# Editing a minibinder against an Armatimonas protein

The starting design is an 85-residue minibinder that sets its four strands and their neighboring loops against the target, a carboxypeptidase regulatory-like domain-containing protein from Armatimonas. All structures and binding outcomes here come from computation, not measurement.

Target sequence, possibly a single domain of the protein: MVSIKVVSEATGSVVRGSRVVVYSGGNHVQYTDDKGLAHFEDVSPGSHTVYIDGKEKGVLYLSGITPVYI

Starting design: MKRKYKDFELSPKNRVVYVEFYERKDLEKLLNKVIAKGLLPLILSISIEIDEMTGYPYISFLQETDEDYEEVMRFVIEVLEKMNQ

The predicted pose of the binder on its target:
Amino acid sequence: MVSIKVVSEATGSVVRGSRVVVYSGGNHVQYTDDKGLAHFEDVSPGSHTVYIDGKEKGVLYLSGITPVYI
Amino acid sequence: MKRKYKDFELSPKNRVVYVEFYERKDLEKLLNKVIAKGLLPLILSISIEIDEMTGYPYISFLQETDEDYEEVMRFVIEVLEKMNQ
């Protein structure tokens, strides 16, 4: 399992309800919860292509909780 | 094409209703119907984006409570079903 925490650069606050896509043998889609976290049960630690709210963030190394700024 | 929306996703856990359209005009139609139904007070935020992976526009509705999610979700499904007629 890996998790992504979505944080606004402008406010420093977590972002609820963001659509997060992680590529791992296919696209895995999760929405951020009230703590700004998207949990991907079927994604192993490693490098994955990530999209947040339709914007490509590129290939990111994901392990545990990884903060990503939008 | 028979269906005007490309895809939709429901996240009851996070109280999000998401719809991806082939054309922006149909996204705007859904949004206008949601507004006309008086559902805006039930919606915490609305996101309208172009998905860079697919090139298609989408709209998502975030609700604060499970009850608001259920009401918005049911209405959106109703609208999408009528669009396929």

On one side of the interface, the binder's Glu9, Ser11, Asn14 and Val16 gather around target Tyr31. Binder Glu9 and Asp51 form salt bridges with target Arg19, and binder Tyr18 rests against it. On another side, the binder loop carrying Glu52 and Met53 meets the target around its Tyr51 and Gly54, while binder Leu62 and Glu64 engage target Arg16.

Each design is made from, and compared with, the best one so far, called the parent sequence. Target residues are always marked as such; all others are the binder's.

## E52K and Y58R

What happens when E52K and Y58R bring positive charge to a loop and strand 4? Predicted binding is far weaker. In the parent, Glu52 hydrogen-bonds to the backbone of target Gly54 and Glu56, and Tyr58 to that of target Asp53 and Gly54. The variant cannot be placed reliably, so its contacts are unknown, though Lys52 might be repelled by target Lys55. Neither edit is kept.

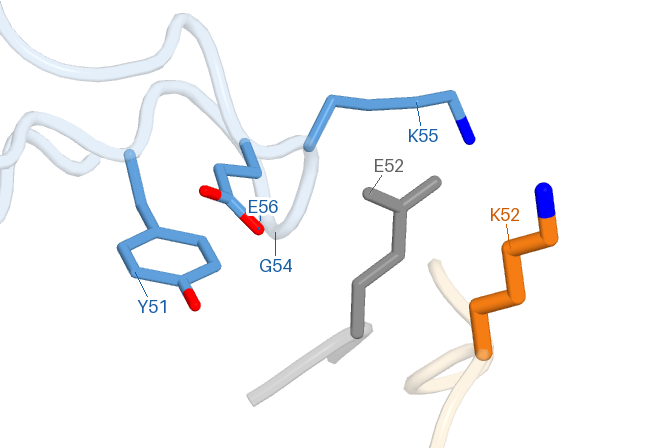
E52K laid onto the parent's pose beside target Tyr51, Gly54, Lys55 and Glu56, with the old side chain gray, the new one orange and target residues blue. Only one of the repeated predictions is pictured each time, with dashes for its possible hydrogen bonds; only those that persist from model to model count as bonds in the text.

## E49K, M53W and L62E

How do E49K, M53W and L62E fare together? The calculation strongly disfavors them, and the parent stays. Glu49 on strand 3 pairs with target Lys55, Met53 nestles among target Val21, Asn27 and Tyr51, and Leu62 on strand 4 lies against target Arg16 and Gly17. Reversed charge, added bulk or lost hydrophobic surface could each matter, but no dependable binding geometry emerges to distinguish them.

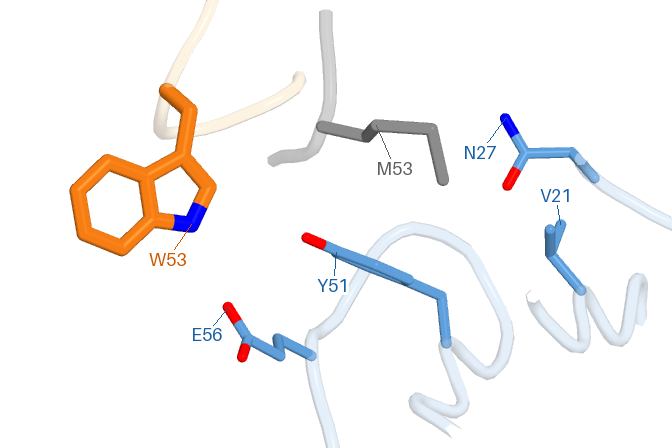
M53W overlaid on the parent's pose, with target Val21, Asn27, Tyr51 and Glu56.

## V16T and E52D

What about V16T on strand 2 with E52D in the loop? This pair is predicted to be very damaging and is dropped. Thr16 meets target Tyr31 as valine does. Asp52 keeps the hydrogen bonds to target Gly54 and Glu56 and adds contact with target Tyr51. One side chain becomes more polar and the other shorter, but the contacts do not explain the loss.

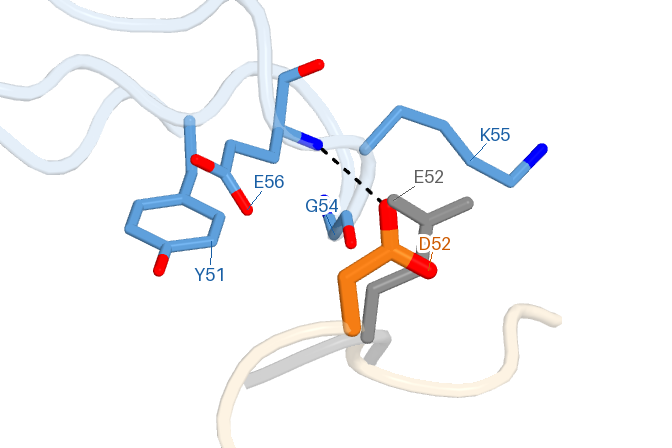
E52D with target Tyr51, Gly54, Lys55 and Glu56.

## S45R and Y58W

What do larger side chains, S45R on strand 3 and Y58W on strand 4, do? They are predicted to strengthen binding, and both enter the parent sequence. Ser45 has no lasting partner, whereas Arg45 reaches the backbone of target Arg16 with a hydrogen bond. Trp58 stays against target Asp53 but gives up tyrosine's hydrogen bonds. Elsewhere, Val16 gains target Gly17 and Met53 loses target Val21. Arginine's reach may help, though either edit could be responsible.

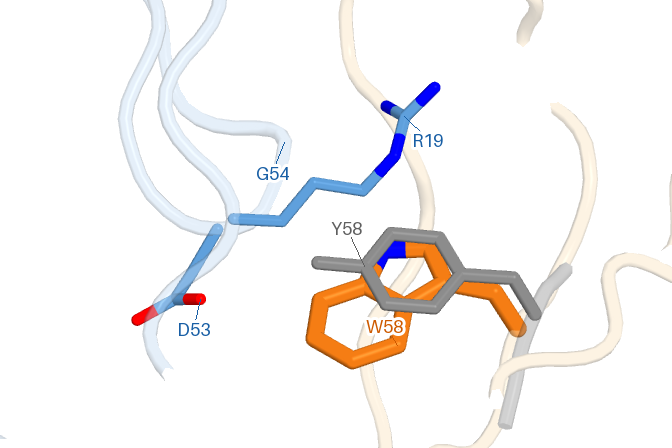
Y58W with target Arg19, Asp53 and Gly54.

## E9D and S11G

And if E9D and S11G make strand 1's residues smaller? Predicted binding becomes much weaker, so both are discarded. Asp9 still hydrogen-bonds to target Tyr31 but lacks glutamate's salt bridge to target Arg19, and Gly11 loses serine's contact with that tyrosine. Arg45 gains a hydrogen bond to the backbone of target Gly17. Plausibly the acid is now too short, or glycine loosens the strand.

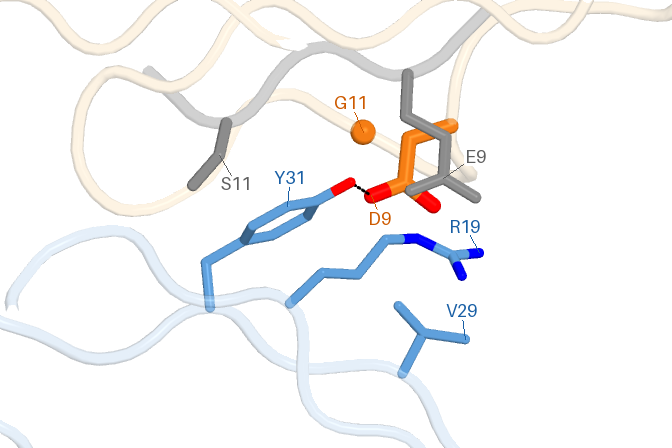
E9D and S11G with target Arg19, Val29 and Tyr31.

## V16F and E49Q

Where do V16F and E49Q lead? The design is heavily disfavored by the calculation and goes no further. In the parent, Val16 fits against target Gly17 and Tyr31, and Glu49 pairs with target Lys55. A phenyl ring may crowd the first site, and glutamine cannot form a salt bridge, but the variant's placement is too uncertain to confirm either cause.

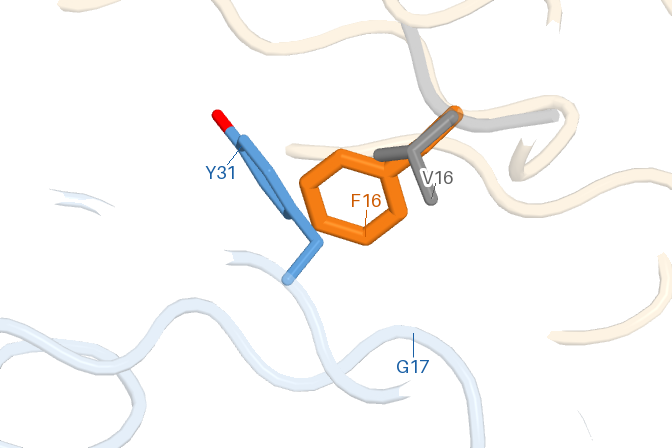
V16F with target Gly17 and Tyr31.

## S11D and N84D

How does the binder respond to S11D on strand 1 and N84D on helix 2? The pair is predicted to be advantageous and is carried forward. Asp11 lies against target Tyr31 just as serine does, and position 84 has no stable target contact in either form. Leu62 picks up target Gly17, but the contacts offer no clear reason for the gain.

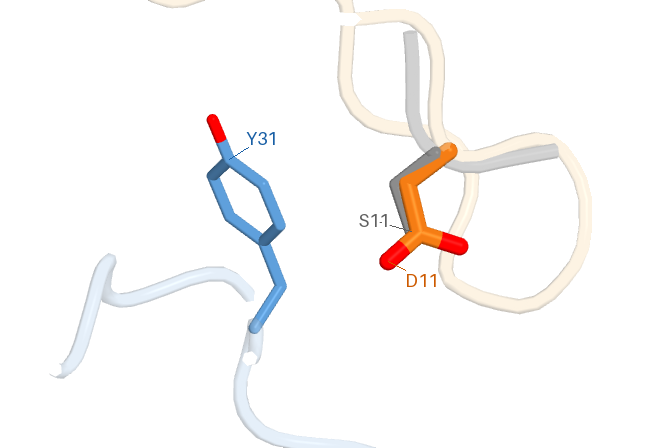
S11D with target Tyr31.

## D51S and E52A

What follows from D51S and E52A, where strand 3 runs into its loop? They are predicted to weaken binding greatly, and the parent stands. Asp51 only grazes target Arg19 and Gly54 in this parent, and Ser51 grazes only the glycine. Ala52 keeps the main-chain bond to target Gly54 and touches target Tyr51, but loses target Lys55 and the hydrogen bond to target Glu56. Those losses may matter, as may removing negative charge.

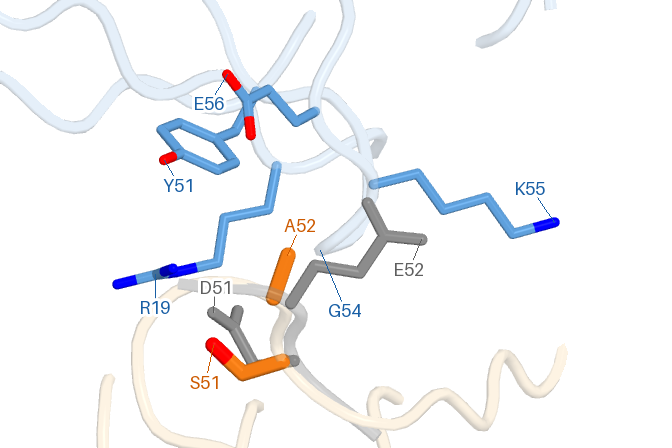
E52A and D51S with target Arg19, Tyr51, Gly54, Lys55 and Glu56.

## M1G and E49G

What comes of M1G at the chain's start and E49G on strand 3? Predicted binding is stronger, and this becomes the parent sequence. Position 1 has no regular partner before or after. Gly49 gives up the salt bridge to target Lys55 and Leu62 loses target Gly17, while Asp51 regains its bridge to target Arg19. Perhaps the strand settles into a better position, although the two edits are not tested separately.

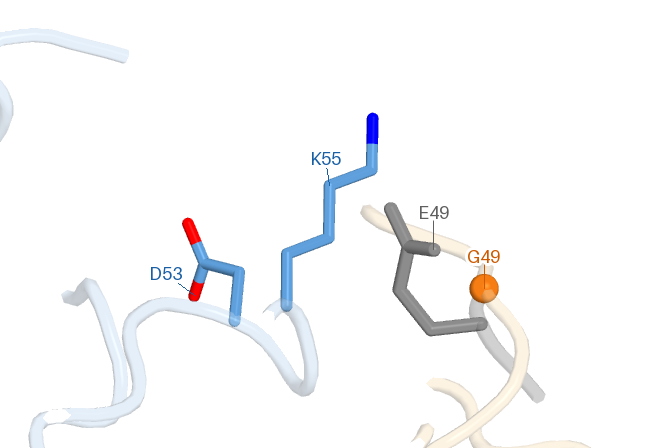
E49G with target Asp53 and Lys55.

## E9L and E52D

How does E52D do when paired with E9L? The calculation disfavors this design by a wide margin, and it is set aside. No trustworthy arrangement of the complex emerges. Leucine cannot reproduce Glu9's salt bridge to target Arg19 or its hydrogen bond to target Tyr31, and aspartate shortens the side chain beside target Lys55. Either could contribute.

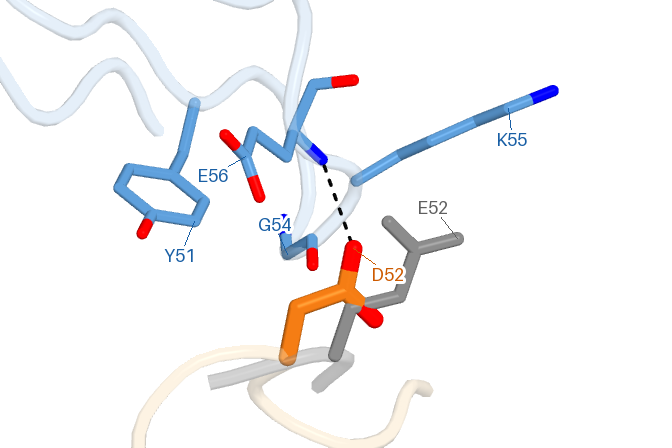
E52D with target Tyr51, Gly54, Lys55 and Glu56.

## D7N, E23K and E81K

What if D7N, E23K and E81K shift the binder's charge in the positive direction? The calculation favors the set, and all three are kept. On strand 1, Asn7 brushes target Arg19 as lightly as aspartate does. Position 23, in a loop, and position 81, on helix 2, make no persistent target contact. The contacts leave the gain unexplained; overall charge is one possibility.

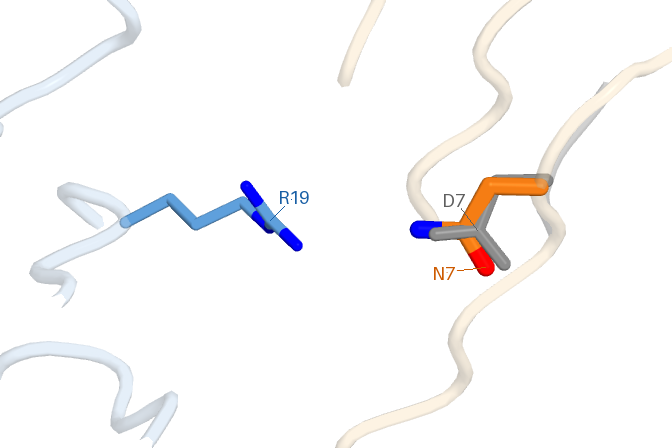
D7N with target Arg19.

## D11S, E52I and W58Y

What happens when E52I accompanies two reversions, D11S and W58Y? Predicted binding is far weaker, and none is retained. Ser11 still meets target Tyr31, and Tyr58 recovers a hydrogen bond to the backbone of target Asp53. Ile52 lies against target Tyr51, Gly54 and Lys55 but loses the bond to target Glu56, while Met53 leaves target Asn27. The loop may sit less well, though the reversions could also carry a cost.

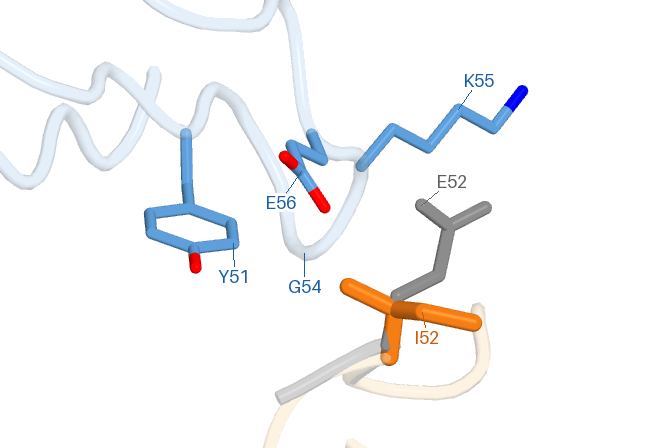
E52I with target Tyr51, Gly54, Lys55 and Glu56.

## R15Y, Y18E and I50D

How about R15Y and Y18E on strand 2, with I50D on strand 3? Together they are predicted to be severely damaging, and the parent remains. There, Arg15 pairs with target Asp34 despite the like charge of target Arg16 nearby, Tyr18 covers target Arg19 and Tyr31, and Ile50 skims target Gly54. The variant has no credible docked position. Losing the salt bridge or the ring at 18 could hurt, as could aspartate's poor fit to strands.

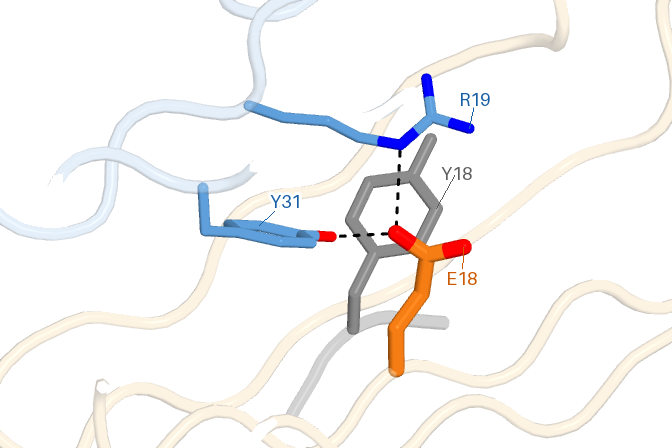
Y18E with target Arg19 and Tyr31.

## N14V and E52F

What do the hydrophobic loop edits N14V and E52F bring? They are predicted to weaken binding sharply and are left behind. Val14 touches target Tyr31, Thr32 and Asp33 but lacks asparagine's hydrogen bond to the tyrosine's backbone. Phe52 leans on target Tyr51 and Glu56, no longer hydrogen-bonding to the latter. Asp51's bridge to target Arg19 also disappears. Nonpolar contact seems a poor replacement for these polar links.

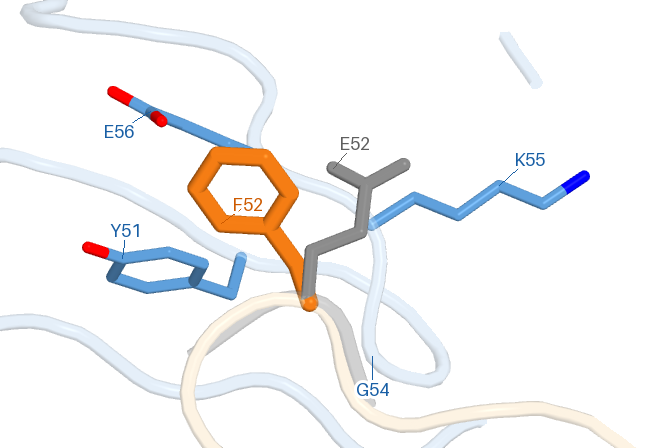
E52F with target Tyr51, Gly54, Lys55 and Glu56.

## N14D and E52S

And the polar edits N14D and E52S at the same positions? These too are strongly disfavored by the calculation and dropped. Asp14 stays beside target Tyr31 and Asp33 without the backbone hydrogen bond. Ser52 bonds to target Gly54 but not target Glu56. As in the previous design, Val16 loses target Gly17, Asp51 its bridge to target Arg19, and Met53 target Asn27, suggesting a shift across the interface.

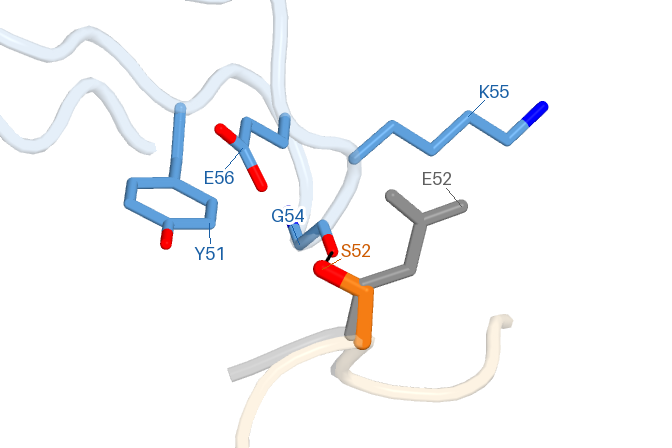
E52S with target Tyr51, Gly54, Lys55 and Glu56.

## K29E and E78S

What is the effect of K29E on helix 1 and E78S on helix 2? They are predicted to be tolerated, with binding about unchanged. Neither position holds a contact with the target before or after, which fits that result. The parent sequence continues without them.

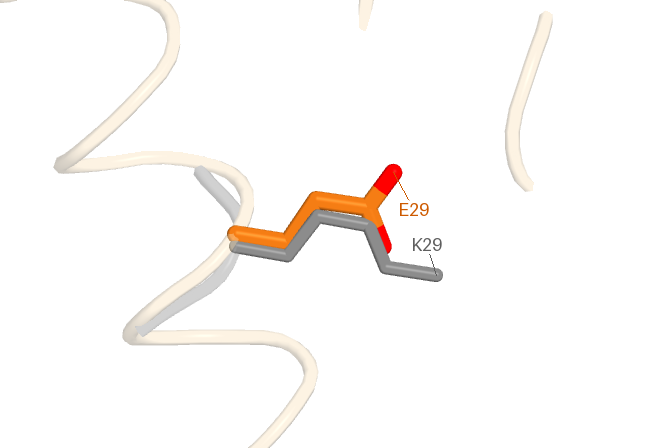
K29E, with no target residue near enough to be drawn.

## D11Y, R15N and R45L

How do D11Y, R15N and R45L, spread over three strands, turn out? Predicted binding is much weaker, so they are not adopted. Tyr11 keeps target Tyr31 and adds target Val29. However, Asn15 loses the salt bridge to target Asp34, Leu45 loses the hydrogen bond to target Arg16, and Asp51 no longer pairs with target Arg19. The lost polar interactions probably outweigh anything the new ring offers.

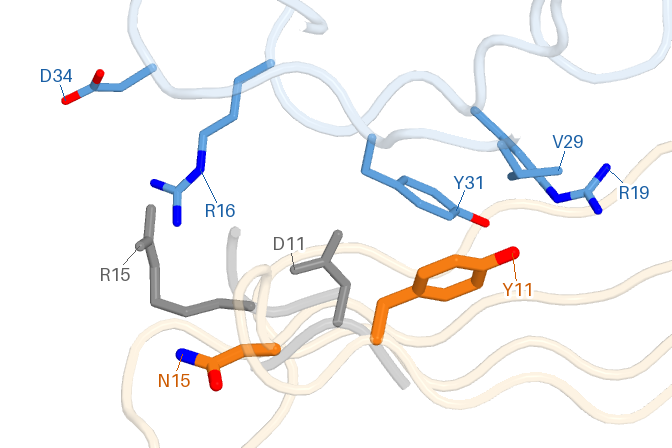
D11Y and R15N with target Arg16, Arg19, Val29, Tyr31 and Asp34.

## N7H, L62V and E64F

What results from N7H with L62V and E64F, in and just beyond strand 4? The design is predicted to weaken binding, though less drastically than the previous one, and is not kept. His7 remains marginal to target Arg19. Val62 contacts target Gly17 in place of target Arg16, and Phe64 merely brushes that arginine where glutamate forms a salt bridge. Arg15's bridge to target Asp34 goes too. A looser hold around target Arg16 is a likely cause.

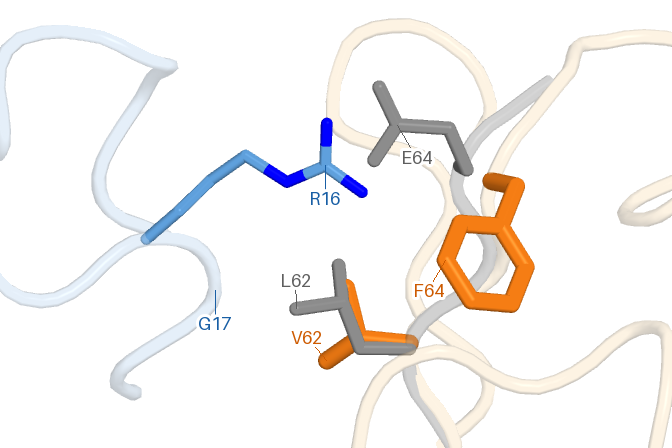
L62V and E64F with target Arg16 and Gly17.

## E9L and V16Y

What does E9L do alongside V16Y? The combination is predicted to be highly damaging, and the parent is unchanged. Leucine cannot make Glu9's polar links to target Arg19 and Tyr31, and tyrosine may be too large for Val16's place against target Gly17 and Tyr31. Both ideas remain inferences, since the variant finds no convincing position on the target.

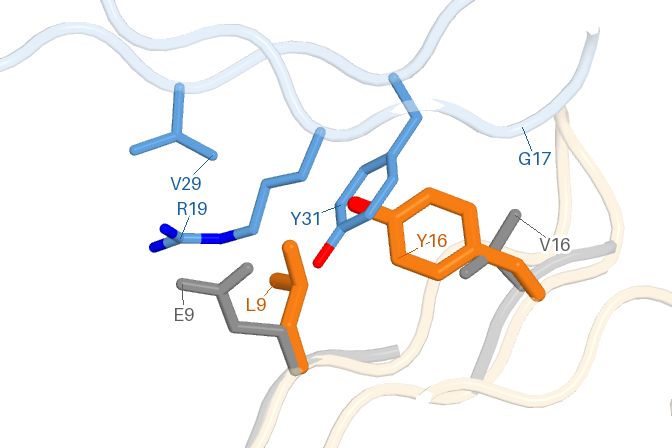
V16Y and E9L superimposed on the parent's pose, with target Gly17, Arg19, Val29 and Tyr31.

## The resulting design and what the target wants

The best design carries M1G, D7N, S11D, E23K, S45R, E49G, Y58W, E81K and N84D. Its predicted binding is far stronger than the starting design's, and its interface is modelled with confidence.

Final sequence: GKRKYKNFELDPKNRVVYVEFYKRKDLEKLLNKVIAKGLLPLILRISIGIDEMTGYPWISFLQETDEDYEEVMRFVIEVLKKMDQ

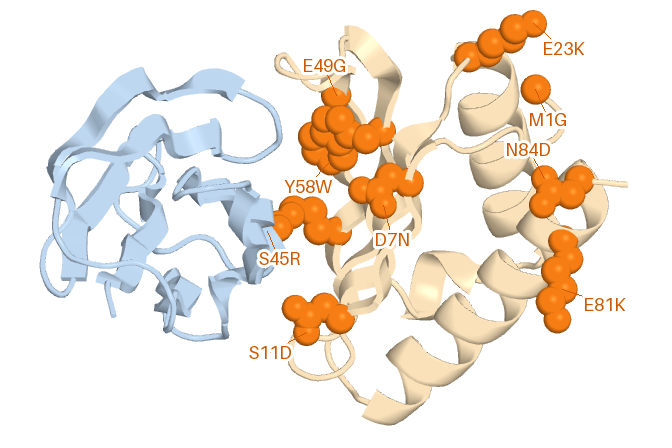
The whole final complex, with the target pale blue, the binder pale orange and the side chains that differ from the start as orange spheres.

The predictions favor a binder that meets the target's arginines with acids: Glu9 and Asp51 for target Arg19, and Glu64, supported by Leu62, for target Arg16. Binder Arg15 supplies the opposite charge for target Asp34. Around target Tyr31, they favor compact Val16, aromatic Tyr18, Asp11 and the hydrogen-bonding amide of Asn14.

They also favor hydrogen bonds to exposed target backbone, from Arg45 and Glu52, with Met53 against target Tyr51 and Trp58 against target Asp53. Every design replacing Glu52 has far weaker predicted binding, although each carries other edits and aspartate can preserve its contacts. The salt bridge from position 49, by contrast, appears dispensable.

With the caution that edits always come in groups, the predictions argue against replacing Glu52, shortening or neutralizing Glu9, putting an aromatic ring at position 16, and trading the polar links at 14, 15, 45 and 64 for hydrophobic bulk.